# A helical minibinder for an Acinetobacter replication protein

The site on this Acinetobacter replication protein poses a problem of mixed chemistry. Proline, leucine and phenylalanine side chains share a largely helical surface with aspartate and glutamates. A binder has to cover the hydrocarbon without stranding the charges beside it. All structures and binding outcomes described here are computed predictions, not measurements.

The target, possibly one domain of the full protein: MSAKQRAARSRKIAKTYKERRQNLWPELTDDDFWSKDNKGFVCIPRCMPIIMLIMDYFSPNKPLSKTYFSLWCRCFDEMLVRADNQIVLAMEAGFSGERQVTTWKSRVDKLEELGFIKKKKGFDGEMILLLNPFKIILGLFESEKNTPSLLFLKDALETRVLEVGSNDIINLRDIEEDEE

The starting 67-residue minibinder: SDEEEGLALFRGFLPRFRAVERRYAAMEESDEDYDFYRRKYRLMQLRFQRYVDFLAGSEEAERLIRQ

Modelled complex:
């Protein structure tokens, strides 16, 4: 299927969903919905919920997913996050109390240890760089002995990537398939 | 136990795998969803092998495979 054909199919699917929504809720108008035209958004991969489950599997006593997602929502061009107000960053990650920043730092350190991020102190304070989580996860999957939970997570990620037509894992697998 | 949980996952997986296998075998390259089912079948073959490897030595898994 060519790039033009894929784009046309995507437009047809989107038009069909709009018709379904209008049929189910004919009383609603555009003002009832959030619009990206209002700005203030960031793109996330559709696999983000499964990515979050997987990173928490690899850090069972130090849940990482809320910290990771809050950092993703603060990144701007080039996947950079400025970590100059750590009280606010800790709060957005769901931490509170006297140790909230200390706990947040521990989660950020674990994210770096697993390879999901890099930290560096710059002139204006600490900078955090978000890396490709799919590449890191594939490496983690290969480094660990299977358990029933890990089998389930592998199956879930692979299924979701296929459902959304994502190239994040398929590109790596397409290389292997082409070699056969 | 890990074996019991793995078997439960495998029992749930097998009918879906066999259904996709049958559907893909009946398709032609000109069918609209051919590429999707080709990729789905290949993925489920890899998943099948992961279950077989995890459950190596299980008599119940071998019985389910032979069905």
């Amino acid at each position: 299927m060519s790039a033009k054909q894929r784009a046309a199919r995507s437009r047809k699917i989107a038009k069909t969903y709009k018709e379904r929504r209008q049929n189910l809720w004919p009383e609603l108008t555009d003002d009832d919905f959030w619009s990206k035209d209002n700005k203030g958004f960031v793109c996330i991969p559709r696999c983000m919920p499964i990515i979050m489950l997987i990173m928490d599997y690899f850090s069972p006593n130090k849940p990482l997913s809320k910290t990771y997602f809050s950092l993703w929502c603060r990144c701007f061009d080039e996947m950079l996050v400025r970590a100059d107000n750590q009280i606010v960053l800790a709060m957005e990650a769901g931490f509170s109390g006297e140790r909230q920043v200390t706990t947040w730092k521990s989660r950020v350190d674990k994210l770096e240890e697993l390879g999901f991020i890099k930290k560096k102190k710059g002139f204006d304070g600490e900078m955090i760089l978000l890396l490709n989580p799919f590449k890191i996860i594939l490496g983690l999957f290969e480094s660990e002995k299977n358990t029933p939970s890990l089998l389930f997570l592998k199956d879930a990620l692979e299924t979701r990537v296929l459902e959304v037509g994502s190239n994040d894992i398929i590109n790596l697998r397409d290389i292997e398939e082409d070699e056969e | 136990s890990d074996e019991e949980e793995g078997l439960a996952l495998f029992r749930g997986f097998l009918p879906r795998f066999r259904a996709v296998e049958r559907r893909y075998a009946a398709m032609e390259e000109s069918d609209e969803d051919y590429d999707f089912y080709r990729r789905k079948y290949r993925l489920m073959q890899l998943r099948f092998q992961r279950y077989v490897d995890f459950l190596a030595g299980s008599e119940e898994a071998e019985r389910l495979i032979r069905q």

Residues numbered 146 and above belong to the target, and all lower numbers below refer to the binder. The binder's first helix rests against P148, while its second runs from L162, past E158 and D155, to L151 and the loop at N146. Each candidate carries one or two swaps and is compared with the template, the best design so far.

## R50N

R50, on the second helix, lies against K154 and forms salt bridges with D155 and E158, though it is also near the like-charged R173. Carrying R50N, the modelled complex appears less stable than the template. No reliable pose emerges. Asparagine is short and neutral, so it probably cannot replace arginine's reach to the acids.

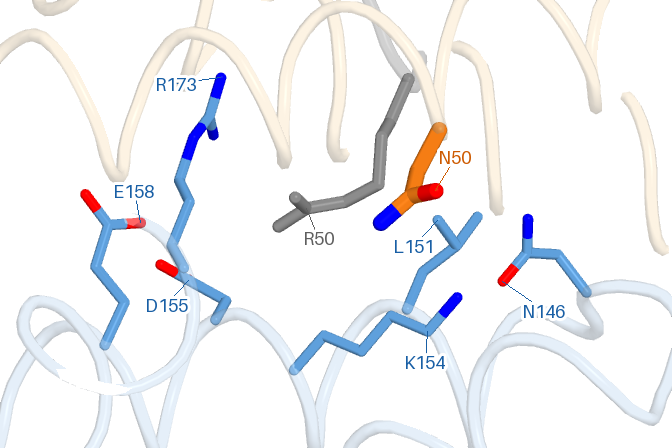
R50N near the target's K154, D155 and E158, with the old side chain gray, the new one orange and target residues blue. Only one of the repeated predictions is pictured each time, with dashes for its possible hydrogen bonds; the text counts only contacts that most of the models share.

## L43R

L43, also on the second helix, only grazes E158, L162 and R173. L43R is predicted to be detrimental to binding, and the binder's placement becomes uncertain. Arginine might pair with E158, but it also brings charge toward the nonpolar L162 and the positive R173, which may cost more.

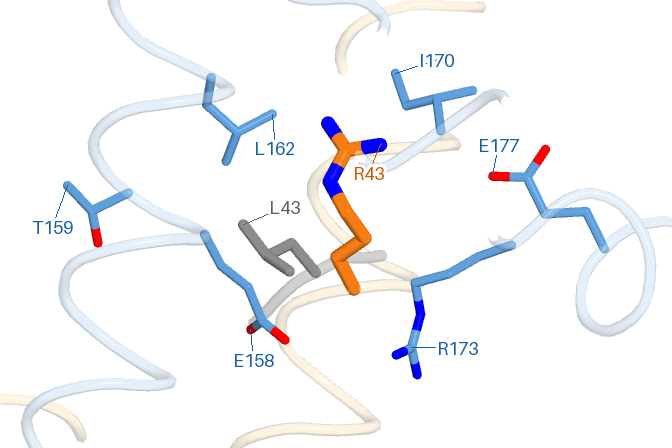
L43R with the target's E158, L162 and R173.

## R47Q

R47, in the second helix, forms salt bridges with D155 and E158 and hydrogen bonds to T159 and the D155 backbone. With R47Q applied, predicted binding is enhanced, and this candidate becomes the template.

Q47 rests on D155 and hydrogen bonds to the L151 backbone. R16 gains a salt bridge with D155 and R50 meets L151, while R50 and Y51 lose their polar links to D155. A smaller, neutral amide may relieve crowding among the arginines while still offering hydrogen bonds.

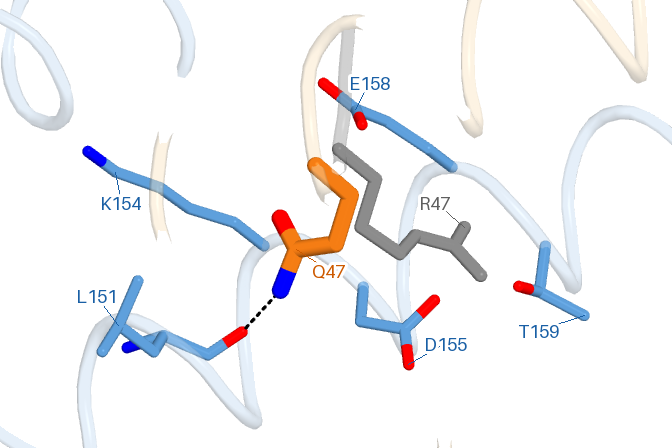
R47Q with the target's L151, D155, E158 and T159.

## D2E

D2, at the start of the first helix, touches P148. D2E is computed to be inconsequential for binding and is not retained. Glutamate makes the same contact with the same charge, and its extra methylene apparently adds little.

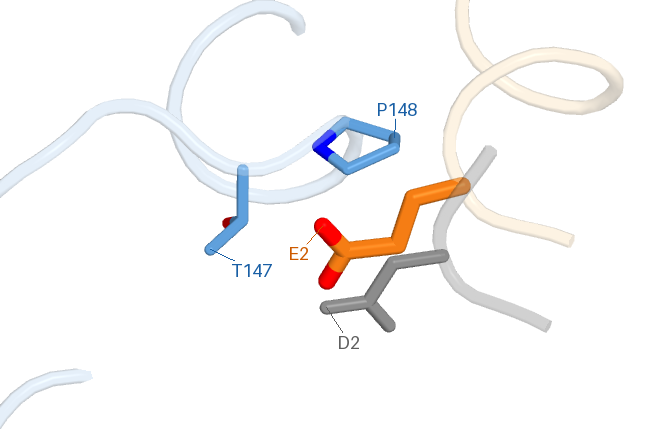
D2E beside the target's T147 and P148.

## L9A

L9, on the first helix, nestles against P148 and F152. The predicted effect of L9A is to weaken binding greatly, leaving no dependable pose. Alanine's lone methyl probably falls short of the two rings, giving up the nonpolar burial that leucine supplies.

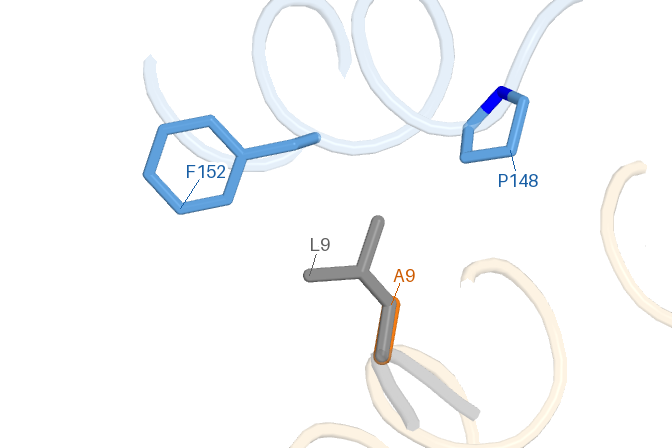
L9A facing the target's P148 and F152.

## D2E + K40L

D2 touches P148, and K40, on the second helix, lies along L162. Introducing D2E + K40L sharply decreases predicted affinity, and the complex cannot be placed with confidence. Since D2E alone is neutral, suspicion falls on K40L in this setting or on the combination. The contacts offer no explanation, as leucine ought to suit a leucine neighbour.

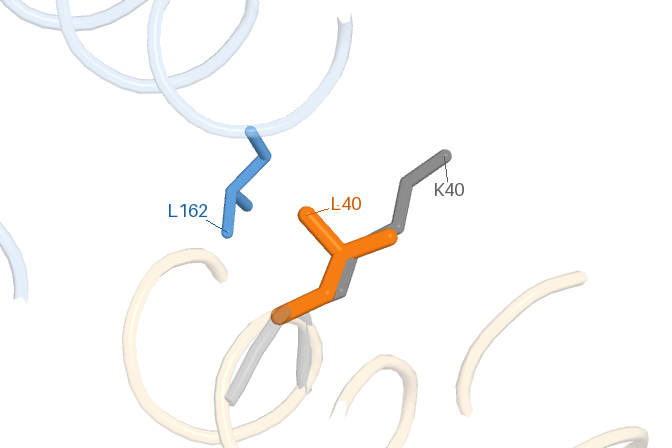
K40L by the target's L162, with the variant laid onto the earlier design's pose.

## R50Q

In the template, R50 lies against L151 and K154 and pairs with E158, despite positive charges nearby on K154 and R173. Carrying R50Q, the modelled complex appears less stable.

Q50 hydrogen bonds to N146 and K154, and new hydrogen bonds join R16 to T159 and Y51 to D155. However, the E158 salt bridge disappears, Q47 lets go of L151 and D155, and L43 leaves L162. Both amides tried here fall short, suggesting that arginine's charge and length matter.

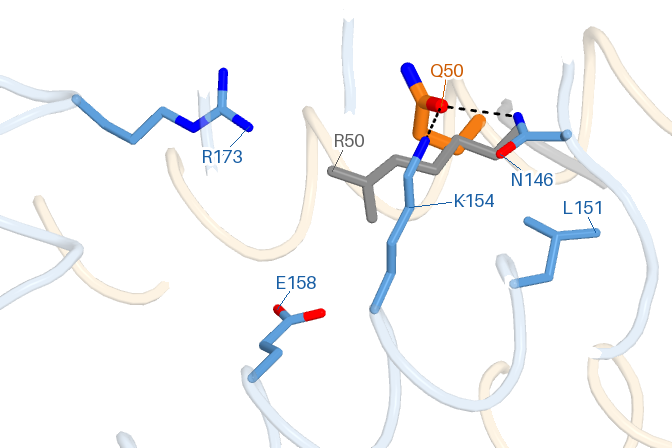
R50Q with the target's N146, L151, K154 and E158.

## Q47Y

Q47 rests on D155 and hydrogen bonds to the L151 backbone. Q47Y is predicted to be highly detrimental, and no convincing pose is found. A rigid aromatic ring is probably too bulky here, and its hydroxyl is unlikely to land where the amide does.

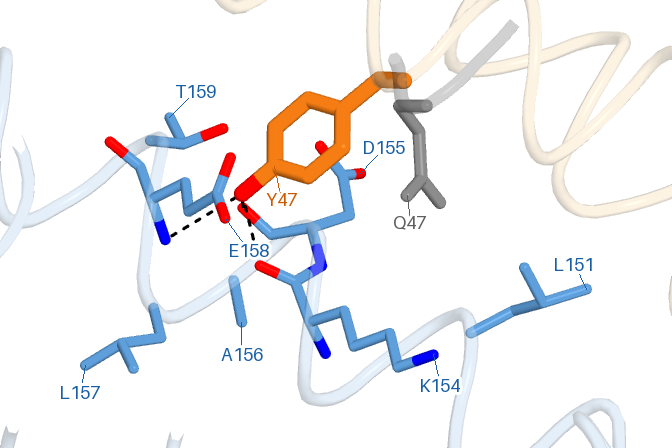
Q47Y among the target's L151, D155, E158 and T159.

## G6L

G6, on the first helix, makes only glancing contact with P148. With G6L applied, predicted binding is greatly reduced and the pose is unresolved. What looks like a gap may be necessary clearance: glycine lets the helix approach closely, whereas leucine would probably push it away.

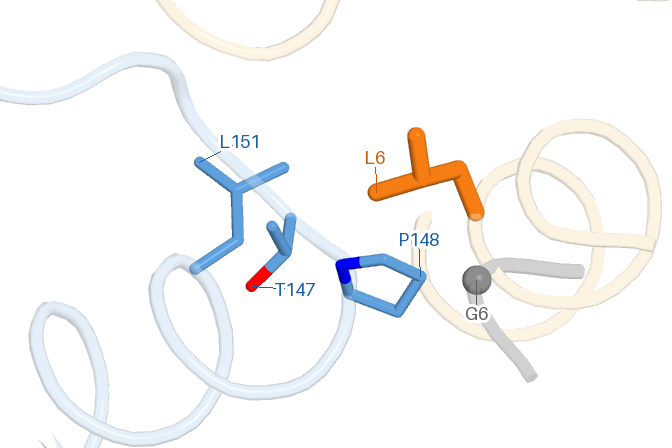
G6L near the target's T147, P148 and L151.

## F36Y

F36, on the second helix, leans on L162. F36Y is computed to make essentially no difference to binding, so the template stands. Tyrosine preserves the ring contact, and its hydroxyl finds no evident partner on the target.

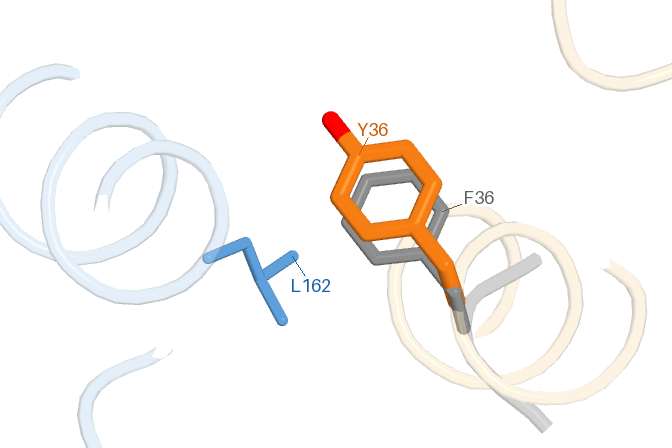
F36Y against the target's L162.

## Y51V

Y51, late in the second helix, covers L151. The predicted effect of Y51V is to weaken binding. Valine still reaches L151, but L9 shifts from P148 to L151 and F54 loses T147. The smaller side chain seems to leave this nonpolar patch underfilled, and its β-branching is also less favorable in a helix.

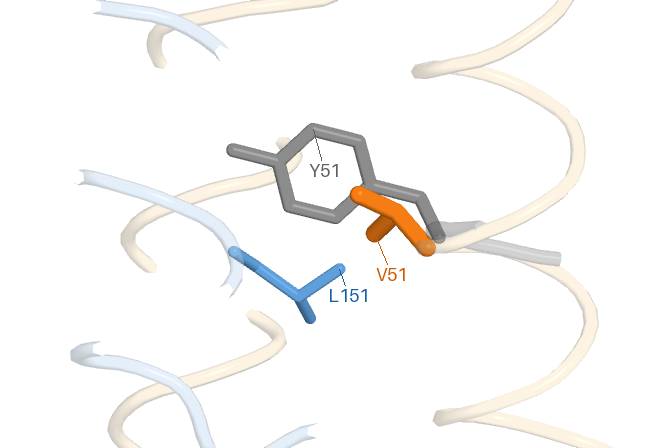
Y51V against the target's L151.

## Q47L

The template's Q47 contacts D155 and the L151 backbone. Introducing Q47L steeply decreases predicted affinity, with no trustworthy pose remaining. Leucine is close to glutamine in size but cannot hydrogen bond through its side chain. Fitting the space is apparently not enough beside a carboxylate and a polar backbone.

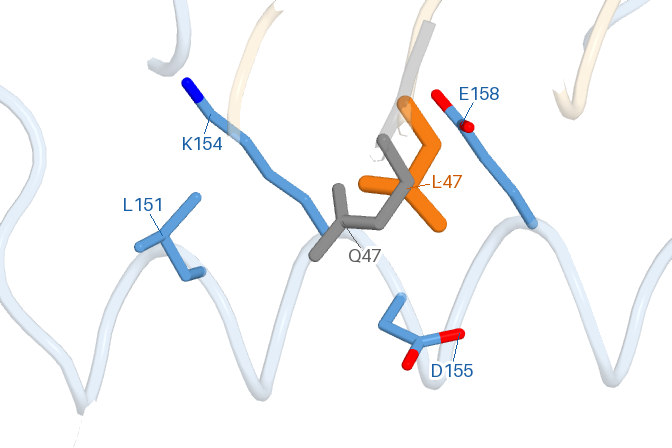
Q47L with the target's L151, D155 and E158.

## K40L + Y51W

K40 lies along L162, and Y51 covers L151. Carrying K40L + Y51W, the modelled complex appears more stable, and both swaps enter the template.

The pose shifts. L40 keeps the L162 contact, while W51 spans P148 and L151 and hydrogen bonds to D155. F36 gains E163, R39 moves from I170 to L162, Q47 switches from the L151 backbone to that of D155, and R16 loses its salt bridge.

Tryptophan's broad ring and NH donor plausibly suit a spot where hydrocarbon borders an acid. Neither swap is tested alone, however, so the credit belongs to the pair. K40L fares very differently alongside D2E, suggesting that its value depends on context.

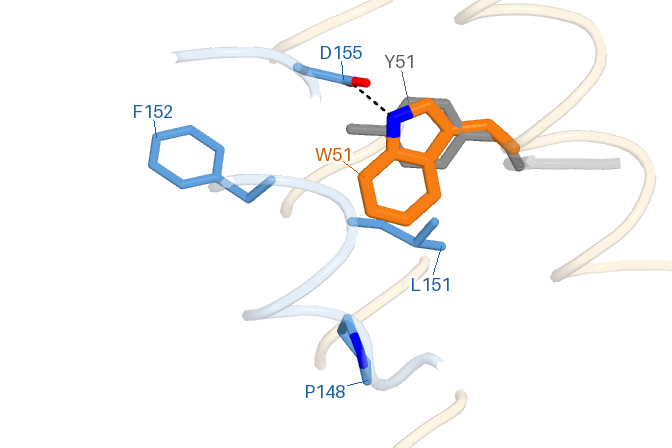
Y51W with the target's P148, L151, F152 and D155.

## F36W + L43R

F36 now touches L162 and E163, and L43 sits against E158 and L162. F36W + L43R is predicted to be detrimental and is set aside. Both new side chains keep those partners, but R39 and L40 lose L162, as though the added bulk displaces them. The earlier result for L43R makes arginine a plausible cause, though tryptophan's share is unknown.

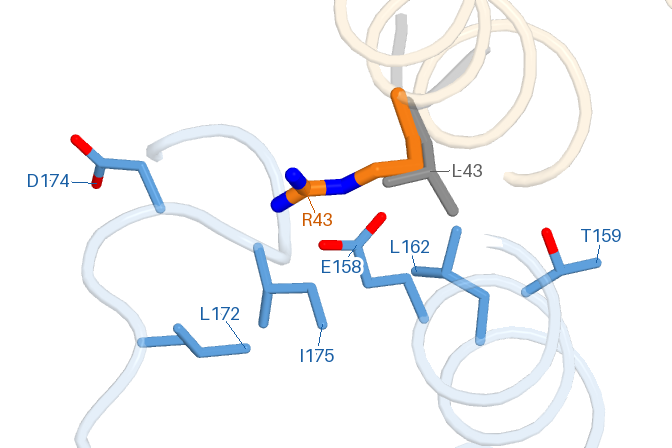
L43R with the target's E158, L162 and L172.

## F36Y

F36 contacts L162 and E163 in a template that now includes L40 and W51. With F36Y applied, predicted binding is enhanced, and the swap is kept. Y36 holds L162 but no longer touches E163, so the contacts do not explain the gain. The swap's earlier neutrality suggests that the changed surroundings matter.

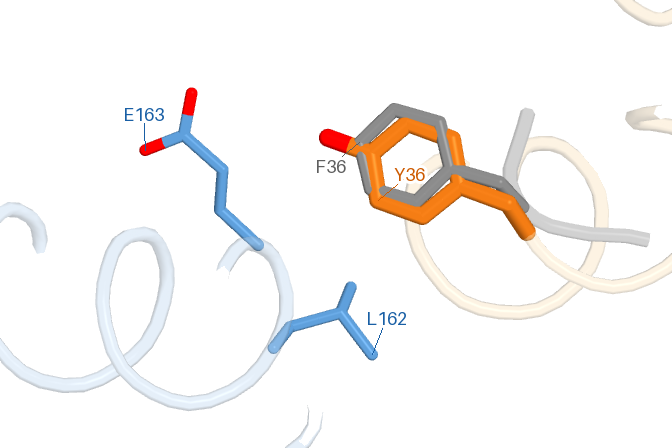
F36Y beside the target's L162 and E163.

## R38H + Q47H

R38, on the second helix, forms a salt bridge with E179 in a target loop. Q47 rests on D155 and hydrogen bonds to its backbone, E158 and T159. R38H + Q47H is computed to be harmful to binding, and the template is unchanged.

H38 makes no lasting target contact. H47 still touches D155 and bonds to E158, but loses the other hydrogen bonds. R42 also releases E179, and L43 leaves L172. Histidine, mostly neutral and fairly rigid, may be a poor substitute at either position, but the effects cannot be separated.

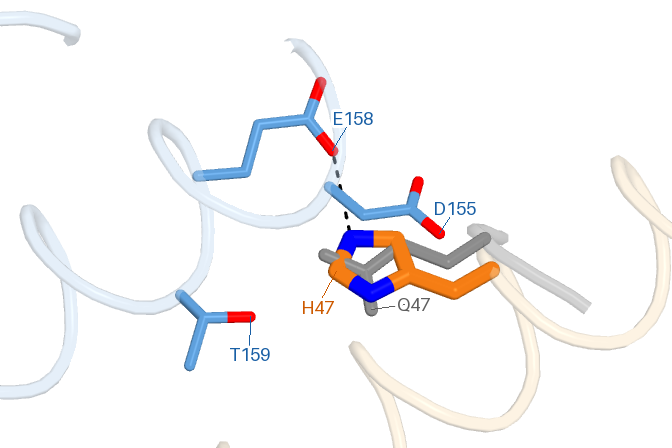
Q47H with the target's D155, E158 and T159.

## The resulting design

The best design carries F36Y + K40L + R47Q + Y51W. It is predicted to bind far better than the starting binder, with a confidently modelled interface.

Its sequence: SDEEEGLALFRGFLPRFRAVERRYAAMEESDEDYDYYRRLYRLMQLQFQRWVDFLAGSEEAERLIRQ

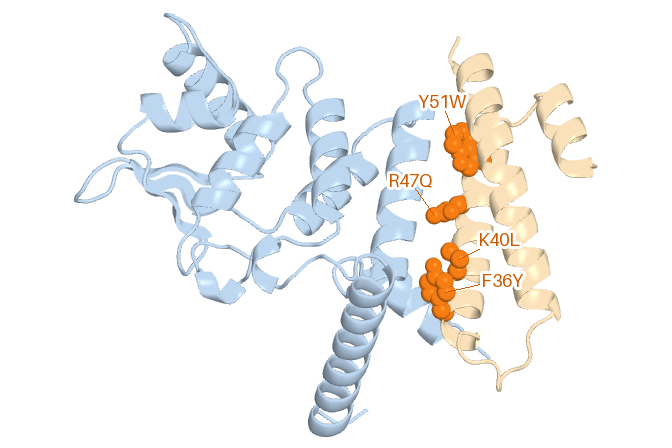
The whole final complex, with the target pale blue, the binder pale orange and side chains that differ from the start as orange spheres.

## What this target wants from a binder

The predictions favor nonpolar packing on both sides of a polar centre. Around the target's P148, L151 and F152, they favor leucine at binder position 9, a large aromatic at 51 and the clearance of glycine at 6, with F54 also covering this patch. Around L162, the preferred set is Y36, L40 and L43, although the benefits at 36 and 40 depend on context.

At the centre, D155, E158 and T159 are best met by a slim, neutral hydrogen bonder at 47 and a long cation at 50, here glutamine and arginine. Farther out, R39 pairs with E176, and R38 and R42 with E179, though none is tested alone.

The predictions disfavor shrinking 9 or 51, adding bulk at 6, placing arginine at 43, neutralizing 50, and putting a ring or a purely nonpolar side chain at 47.